Designing a minibinder against a cupin barrel protein

The binder covers a surface made mostly of loops, with a short helical stretch and a few strand residues, where charged and polar side chains mix with hydrophobic ones. This surface belongs to a Cupin 2 conserved barrel domain-containing protein from the Patescibacteria group, and the 94-residue minibinder meets it with its first two helices.

Target sequence: MKPQKYSFSETRKVDLGSKVIYEYPTFSKSLSIAKMVVKGRHPKNPETFILEHVCQFVIYILSGSGKIYVGEGCFDMAVGDAVFVPKEHTFAVEGSLEYITVDNPAFFPEQSEEVHEPK

Starting binder: SREEREREIRARMMEILAALIEELAEASDETGGGDEEVEEDLAAARSYLGQVFRAYKAGNIRAAQRVFREFVDRFRDEIREVGFSESDYRDLAL

Folding the sequences together gives this model.
Amino acid sequence: MKPQKYSFSETRKVDLGSKVIYEYPTFSKSLSIAKMVVKGRHPKNPETFILEHVCQFVIYILSGSGKIYVGEGCFDMAVGDAVFVPKEHTFAVEGSLEYITVDNPAFFPEQSEEVHEPK
Amino acid sequence: SREEREREIRARMMEILAALIEELAEASDETGGGDEEVEEDLAAARSYLGQVFRAYKAGNIRAAQRVFREFVDRFRDEIREVGFSESDYRDLAL
Repeated sequence: MKPQKYSFSETRKVDLGSKVIYEYPTFSKSLSIAKMVVKGRHPKNPETFILEHVCQFVIYILSGSGKIYVGEGCFDMAVGDAVFVPKEHTFAVEGSLEYITVDNPAFFPEQSEEVHEPK
Repeated sequence: SREEREREIRARMMEILAALIEELAEASDETGGGDEEVEEDLAAARSYLGQVFRAYKAGNIRAAQRVFREFVDRFRDEIREVGFSESDYRDLAL
């Protein structure tokens, strides 16, 4: 692997409504990073959560405040806080938050699932 | 119950698929994406995981088991290398 730098201007914007994702180009298969903006709840349905089957990840809060549901638990989050989400644990984000995620291995959509109860 | 058993089977399939994908992702990084066989294997493993998912979401458990059997047939040695013996997955296929 050679060192690589990517600016924010190289991100791909994906607007999901309740969540905006800025995906950095993936140079590694073991690590990926994205910036997220959530207003309200994502997923929007309060009975819905995201389950990552392969990727584990860290969330680091850049601005705002809110809650992050992990498994059957919940954490109040403020600027500078970080939370670890192991694979096979559900998560959801609620509030007005701007944050980054760092995934291991690099995120790929085939391993991500919306589920209807926390795990 | 049948539903509980099906969830357990799915979880075991996903565990094995995930372990292999993690190993192949690491191998891909070690070669900087330059090993064509590793890249093909990583893409295939990710595809098998997606196919298993789609089959379960469609309620087609037999299709999921057939896809998993194809995955095992292709990656038997690699599955062993990441820590799974045949007894760990033999019952997961049709």

All structures and outcomes here are computed, and none is confirmed by experiment. Each candidate is compared with the parent sequence, the best design up to that point. Changes are always in the binder.

What is the predicted net effect on binding of Glu22Gln+Phe53Arg+Ser85Glu? Result: A large gain. Position 22, in the first helix, trades a salt bridge with target Lys87 and contact with Pro105 for a hydrogen bond to Asn104. In the second helix, Arg53 keeps phenylalanine's contact with target Glu113, reaches His53 and hydrogen bonds to the Glu110 backbone, plausibly suiting this acidic patch. Loop position 85 makes no lasting contact either way. The changes share the credit, and this candidate becomes the parent sequence.

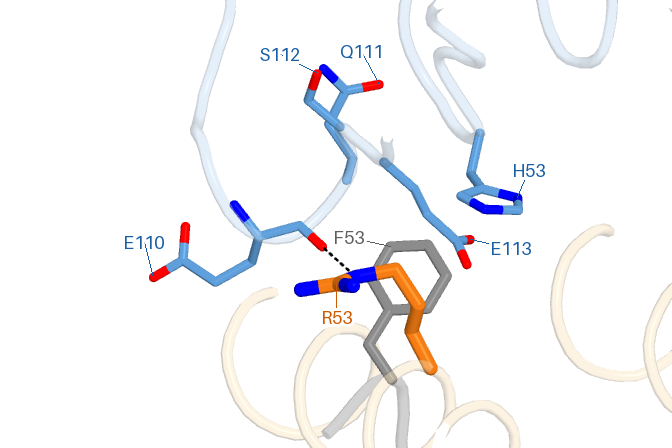
Phe53Arg near target His53, Glu110 and Glu113, with the old side chain gray, the new one orange and target residues blue. In every panel, a dashed line is a polar contact in that particular model; some don't hold up in repeat predictions, and the text doesn't count them.

Is the target predicted to be bound less tightly after Arg46Gln+Arg53Leu? Result: No, about equally tightly. Gln46, in the second helix, lies against target Phe108 as arginine does. Leu53 keeps target His53 but gives up Glu110 and Glu113, so those arginine contacts appear dispensable in this pairing. The parent sequence stays.

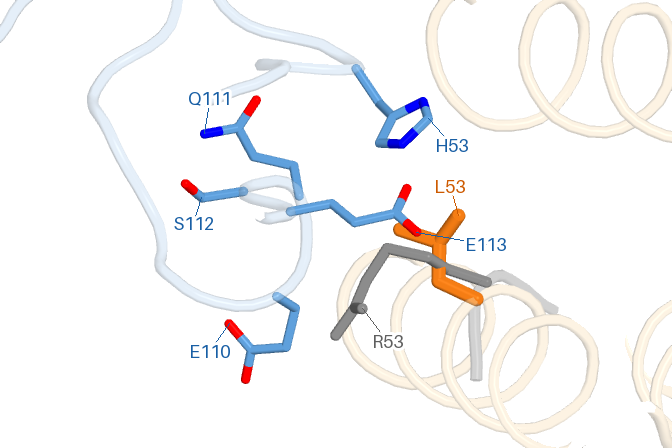
Arg53Leu near target His53, Glu110 and Glu113.

After Asp29Trp+Arg53Asn, how well is the binder expected to bind? Result: Probably less well. Asp29, in the first helix, hydrogen bonds to target Ser28 and Ser30 and to the backbone of Lys29 and Ser30. Tryptophan touches this loop without those bonds, a likely cost. Asn53 keeps the Glu110 backbone bond but loses target His53 and Glu113.

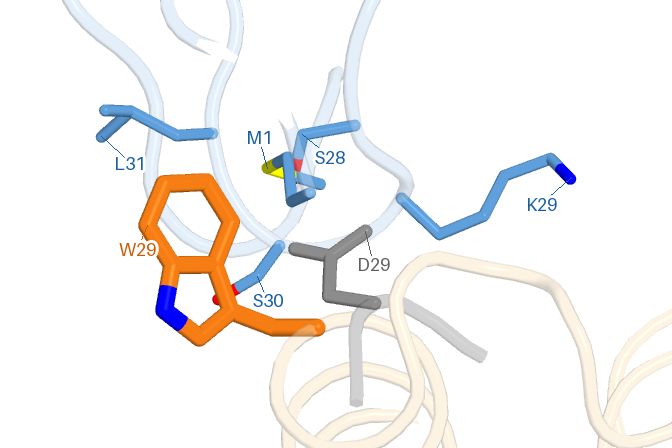
Asp29Trp beside target Met1, Ser28, Lys29 and Ser30.

What net effect is predicted for Ala25Pro+Glu26Asp+Arg53Gly? Result: A large loss in binding. Pro25 still meets target Lys29, and position 26 still only grazes Ser30, but Gly53 loses all of arginine's contacts. Proline and glycine both tend to destabilize helices, which may add to the damage.

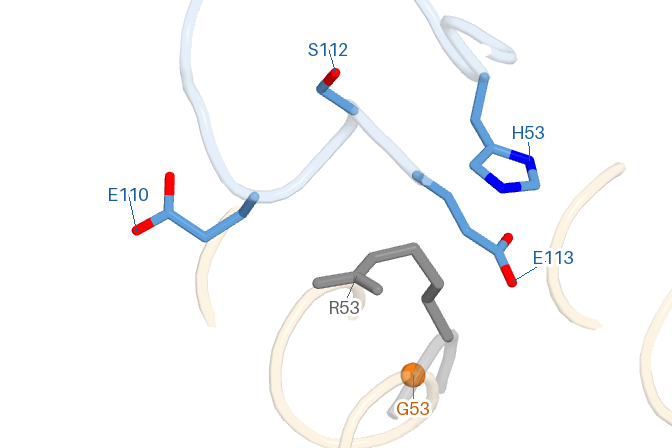
Arg53Gly near target His53, Glu110 and Glu113.

Will modelled binding be weaker after Met14Asn+Arg46Ile? Result: Yes, weaker. Asn14, in the first helix, keeps methionine's contact with target His53 and adds hydrogen bonds to its backbone and to Glu88. Ile46 touches target Glu110 as well as Phe108. These added contacts do not explain the loss.

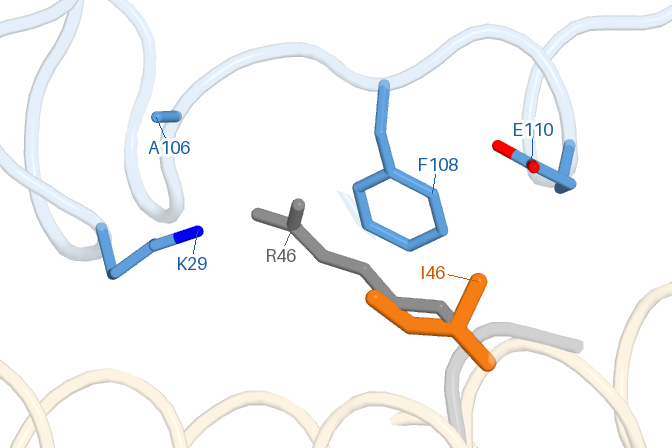
Arg46Ile near target Phe108 and Glu110.

With Glu26His+Arg46Trp+Gly50Asn, how good is the predicted binding? Result: Probably far poorer. The binder cannot be placed reliably, so its new contacts are unknown. In the parent sequence, Glu26 skims target Ser30, Arg46 rests on Phe108, and Gly50 in the second helix brushes Glu110. Added bulk at 46 and 50 may crowd that face.

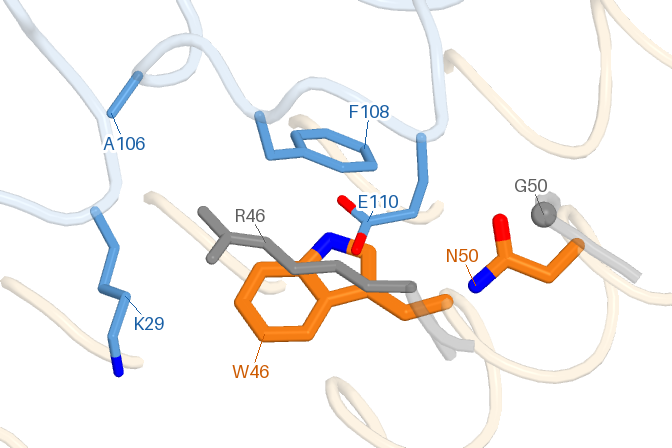
Arg46Trp and Gly50Asn near target Phe108 and Glu110.

What is the computed net effect of Gln22Tyr+Leu42Gln+Arg46Ile? Result: A loss in binding. Tyr22 exchanges the bond to target Asn104 for contact with Pro105. Gln42, in the second helix, adds a hydrogen bond to leucine's contact with target Lys29, and Ile46 again reaches Glu110. Binder Ile21 and Leu49 both lose target Val54, perhaps weakening the hydrophobic contact.

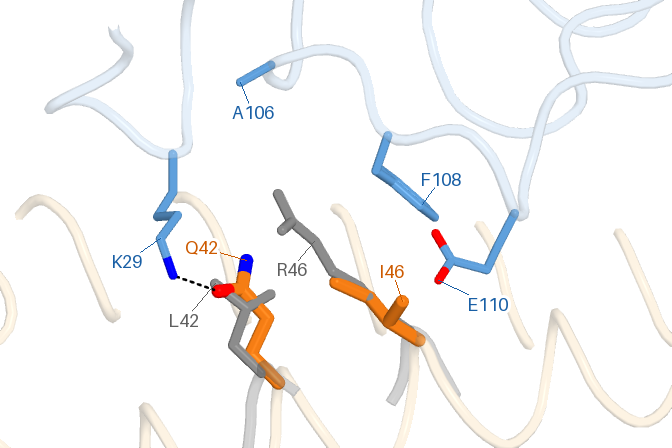
Arg46Ile and Leu42Gln near target Lys29, Phe108 and Glu110.

Should we expect looser binding after Ala18Arg+Asp29Gln+Gly50Phe? Result: Yes, much looser, with no dependable model of the complex. Ala18, in the first helix, normally sits against target Val54, where a long charged side chain may not fit. Losing Asp29's carboxylate or putting a ring at 50 could also be responsible.

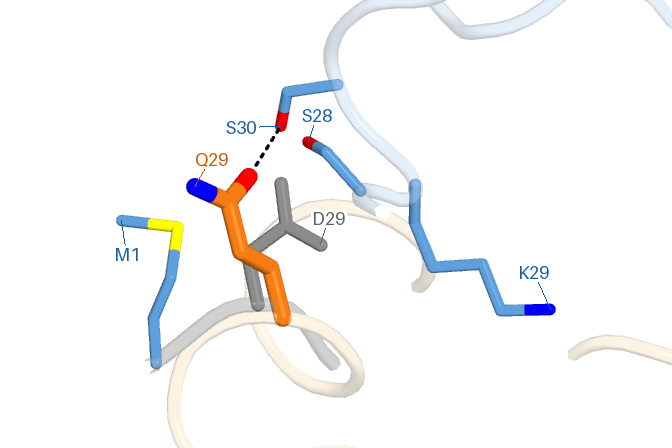
Asp29Gln beside target Ser28, Lys29 and Ser30.

After Asp29Ser+Arg46Glu+Lys57Arg, how does the binder fare in the prediction? Result: It probably binds far less well. Ser29 keeps hydrogen bonds only to target Ser30. Glu46 still touches Phe108 but brings negative charge toward an acidic region. Arg57, in the second helix, loses lysine's salt bridge with target Glu113 and its bond to the Glu114 backbone.

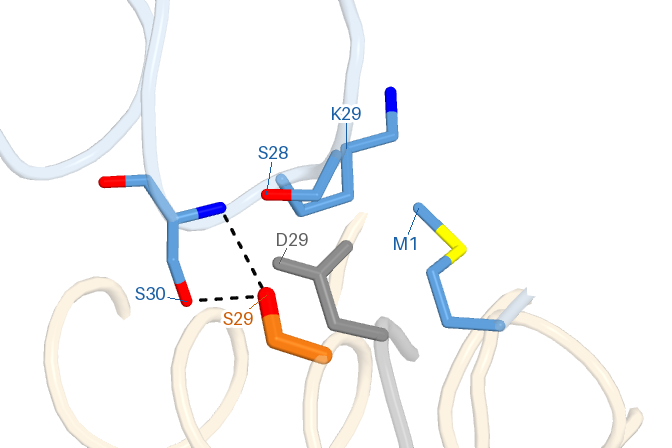
Asp29Ser beside target Ser28, Lys29 and Ser30.

What is the expected net effect of Met14Val+Ala25Arg+Arg53Leu? Result: A large loss in binding, and the binder's placement is uncertain. Leu53 is tolerated alongside Gln46, so suspicion falls on the other changes. Valine may be too short to reach target His53 from position 14, while Arg25 would put bulk and positive charge beside target Lys29.

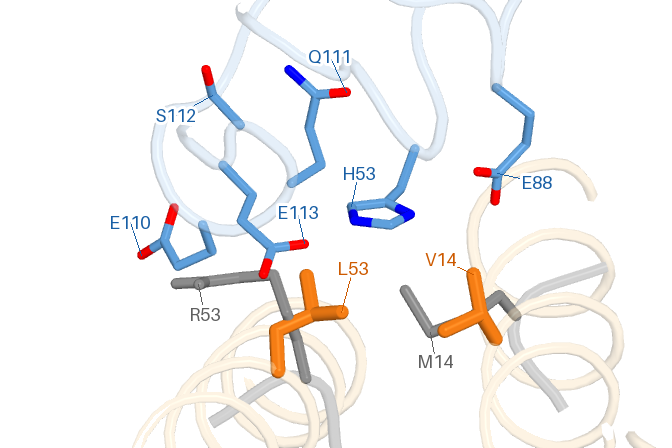
Arg53Leu and Met14Val near target His53, Glu88 and Glu113.

Is the target modelled as less tightly bound after Glu26Gln+Gly50Leu? Result: Yes, less tightly. Position 26 stays at the fringe of target Ser30, while Leu50 makes fuller contact with Glu110 than glycine does. A side chain here may get in the way, though the contacts alone do not show why.

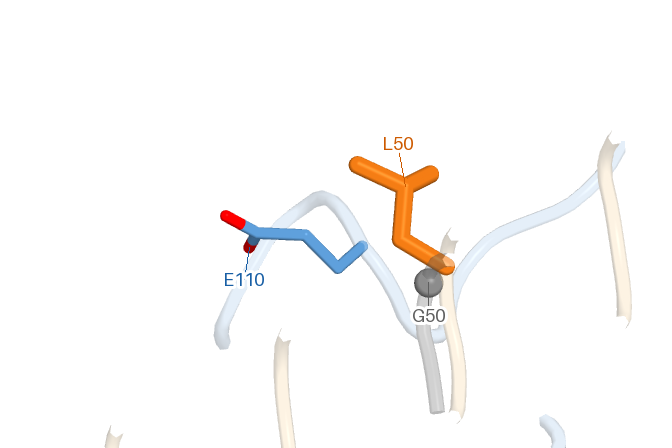
Gly50Leu beside target Glu110.

After Met14Tyr+Ile21Tyr, how well should the binder bind, as computed? Result: Probably about as well as before. Tyr14 maintains contact with target His53. Tyr21, in the first helix, keeps Phe108 and swaps Val54 for Pro105. Both sites seem to have room for a ring, but the parent sequence stays.

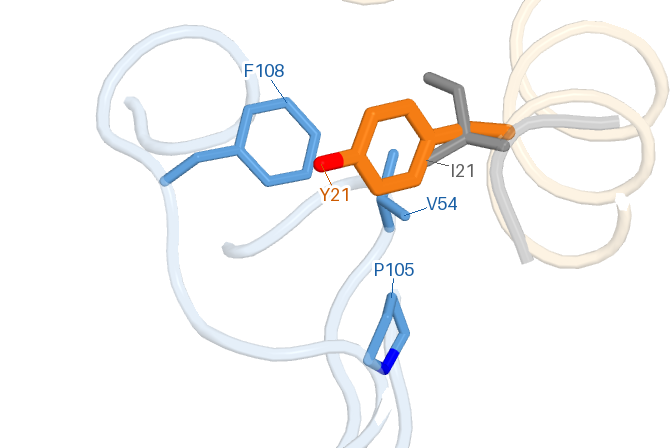
Ile21Tyr near target Val54, Pro105 and Phe108.

What net effect does Asp29Leu+Gly50Asn+Ala93Ile have on predicted binding? Result: A large loss, leaving no trustworthy arrangement to inspect. Leucine's side chain cannot make Asp29's hydrogen bonds to the target loop, and Asn50 again fills the space beside Glu110. Ala93, in the fourth helix, has no persistent target contact to lose.

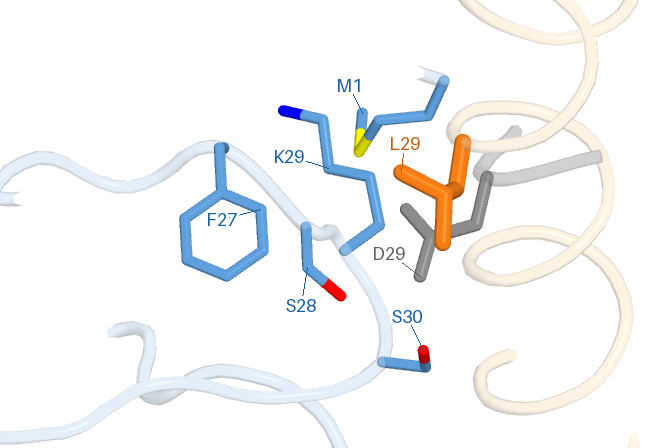
Asp29Leu beside target Ser28, Lys29 and Ser30.

Will the predicted grip weaken after Ala25Ile+Asp29Glu+Gly32Leu? Result: Yes, greatly. Ile25 adds target Pro105 to its Lys29 contact. Glu29 keeps the charge and the bonds to Ser30 but loses those to Ser28 and the Lys29 backbone, suggesting that length matters. Loop residue Leu32 loses glycine's faint contact with target Met1, and binder Ile21 and Leu49 leave Val54.

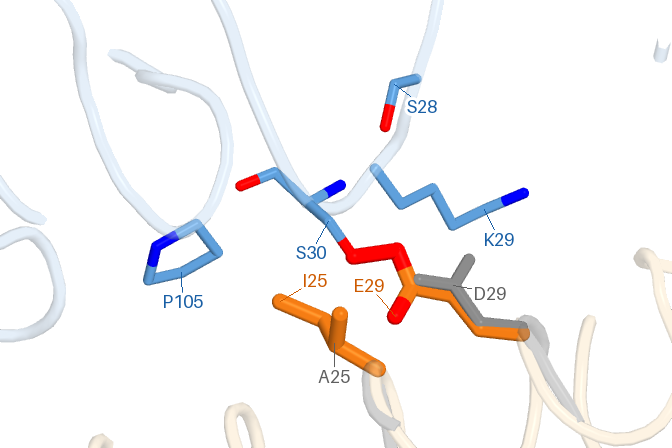
Asp29Glu and Ala25Ile near target Lys29, Ser30 and Pro105, with the old binder laid onto the new pose.

After Arg10Lys+Gln22Tyr, how well is the binder predicted to bind? Result: Probably better. In the first helix, Arg10 sits near the like charge of target Lys119, whereas Lys10 forms a salt bridge with Glu113. Tyr22 leaves target Asn104 to lie against Pro105, a natural partner for an aromatic ring. Since Tyr22 also appears in a losing candidate, its own contribution is unclear. Both changes enter the parent sequence.

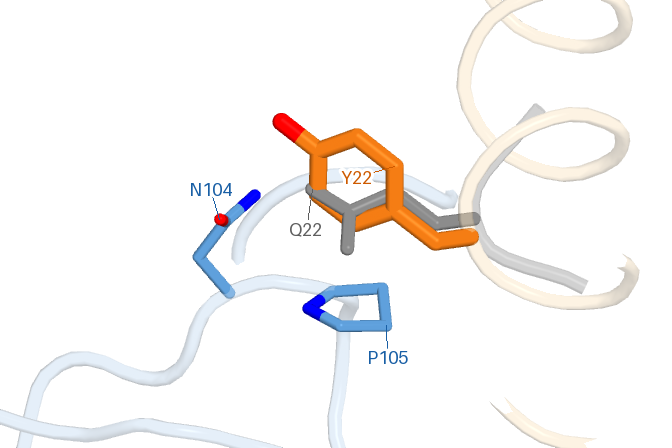
Gln22Tyr near target Asn104 and Pro105.

What is the modelled net effect of Ser28Trp+Arg53Tyr? Result: A large loss in binding. Trp28, in the first helix, keeps serine's contact with target Lys29 and extends to Met1 and Phe27. Tyr53 retains Glu113 but loses the Glu110 backbone bond, and binder Arg46 now lies near target Lys29, a possible source of repulsion.

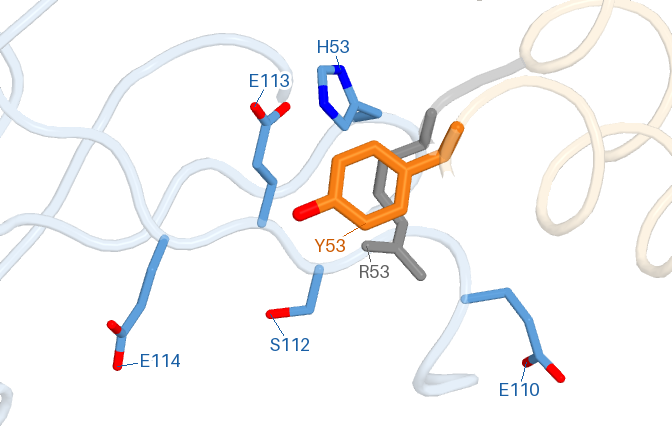
Arg53Tyr near target His53, Glu110 and Glu113.

The best design overall carries Arg10Lys+Glu22Tyr+Phe53Arg+Ser85Glu relative to the start. It is predicted to bind far better, with a confidently modelled interface.

Final binder: SREEREREIKARMMEILAALIYELAEASDETGGGDEEVEEDLAAARSYLGQVRRAYKAGNIRAAQRVFREFVDRFRDEIREVGFEESDYRDLAL

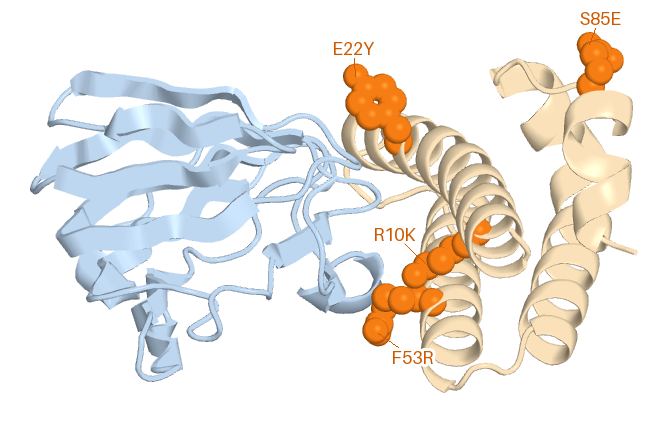
The final complex, with the target pale blue, the binder pale orange and side chains that differ from the start as orange spheres.

So what does this target want from a binder? Because changes come in groups, each preference is an inference. The predictions favor a short carboxylate, Asp29, bonding to the target's Ser28 to Ser30 loop, and positive side chains, Lys10 and Arg53, facing the acidic patch of Glu110 and Glu113. Between them, they favor hydrophobic or aromatic contact: binder Met14 with target His53, Ile21 with Val54 and Phe108, and Tyr22 with Pro105. Binder Leu42, Arg46 and Leu49 complete the interface against target Lys29, Phe108 and Gln111.

The predictions tolerate tyrosines at 14 and 21 together, and Gln46 paired with Leu53. They favor keeping binder Ala18, Ala25, Ser28 and Gly50 small, and disfavor replacing Asp29, even with glutamate, or putting proline or glycine in place of contacting helix residues. Extra contacts alone are no guarantee of better predicted binding.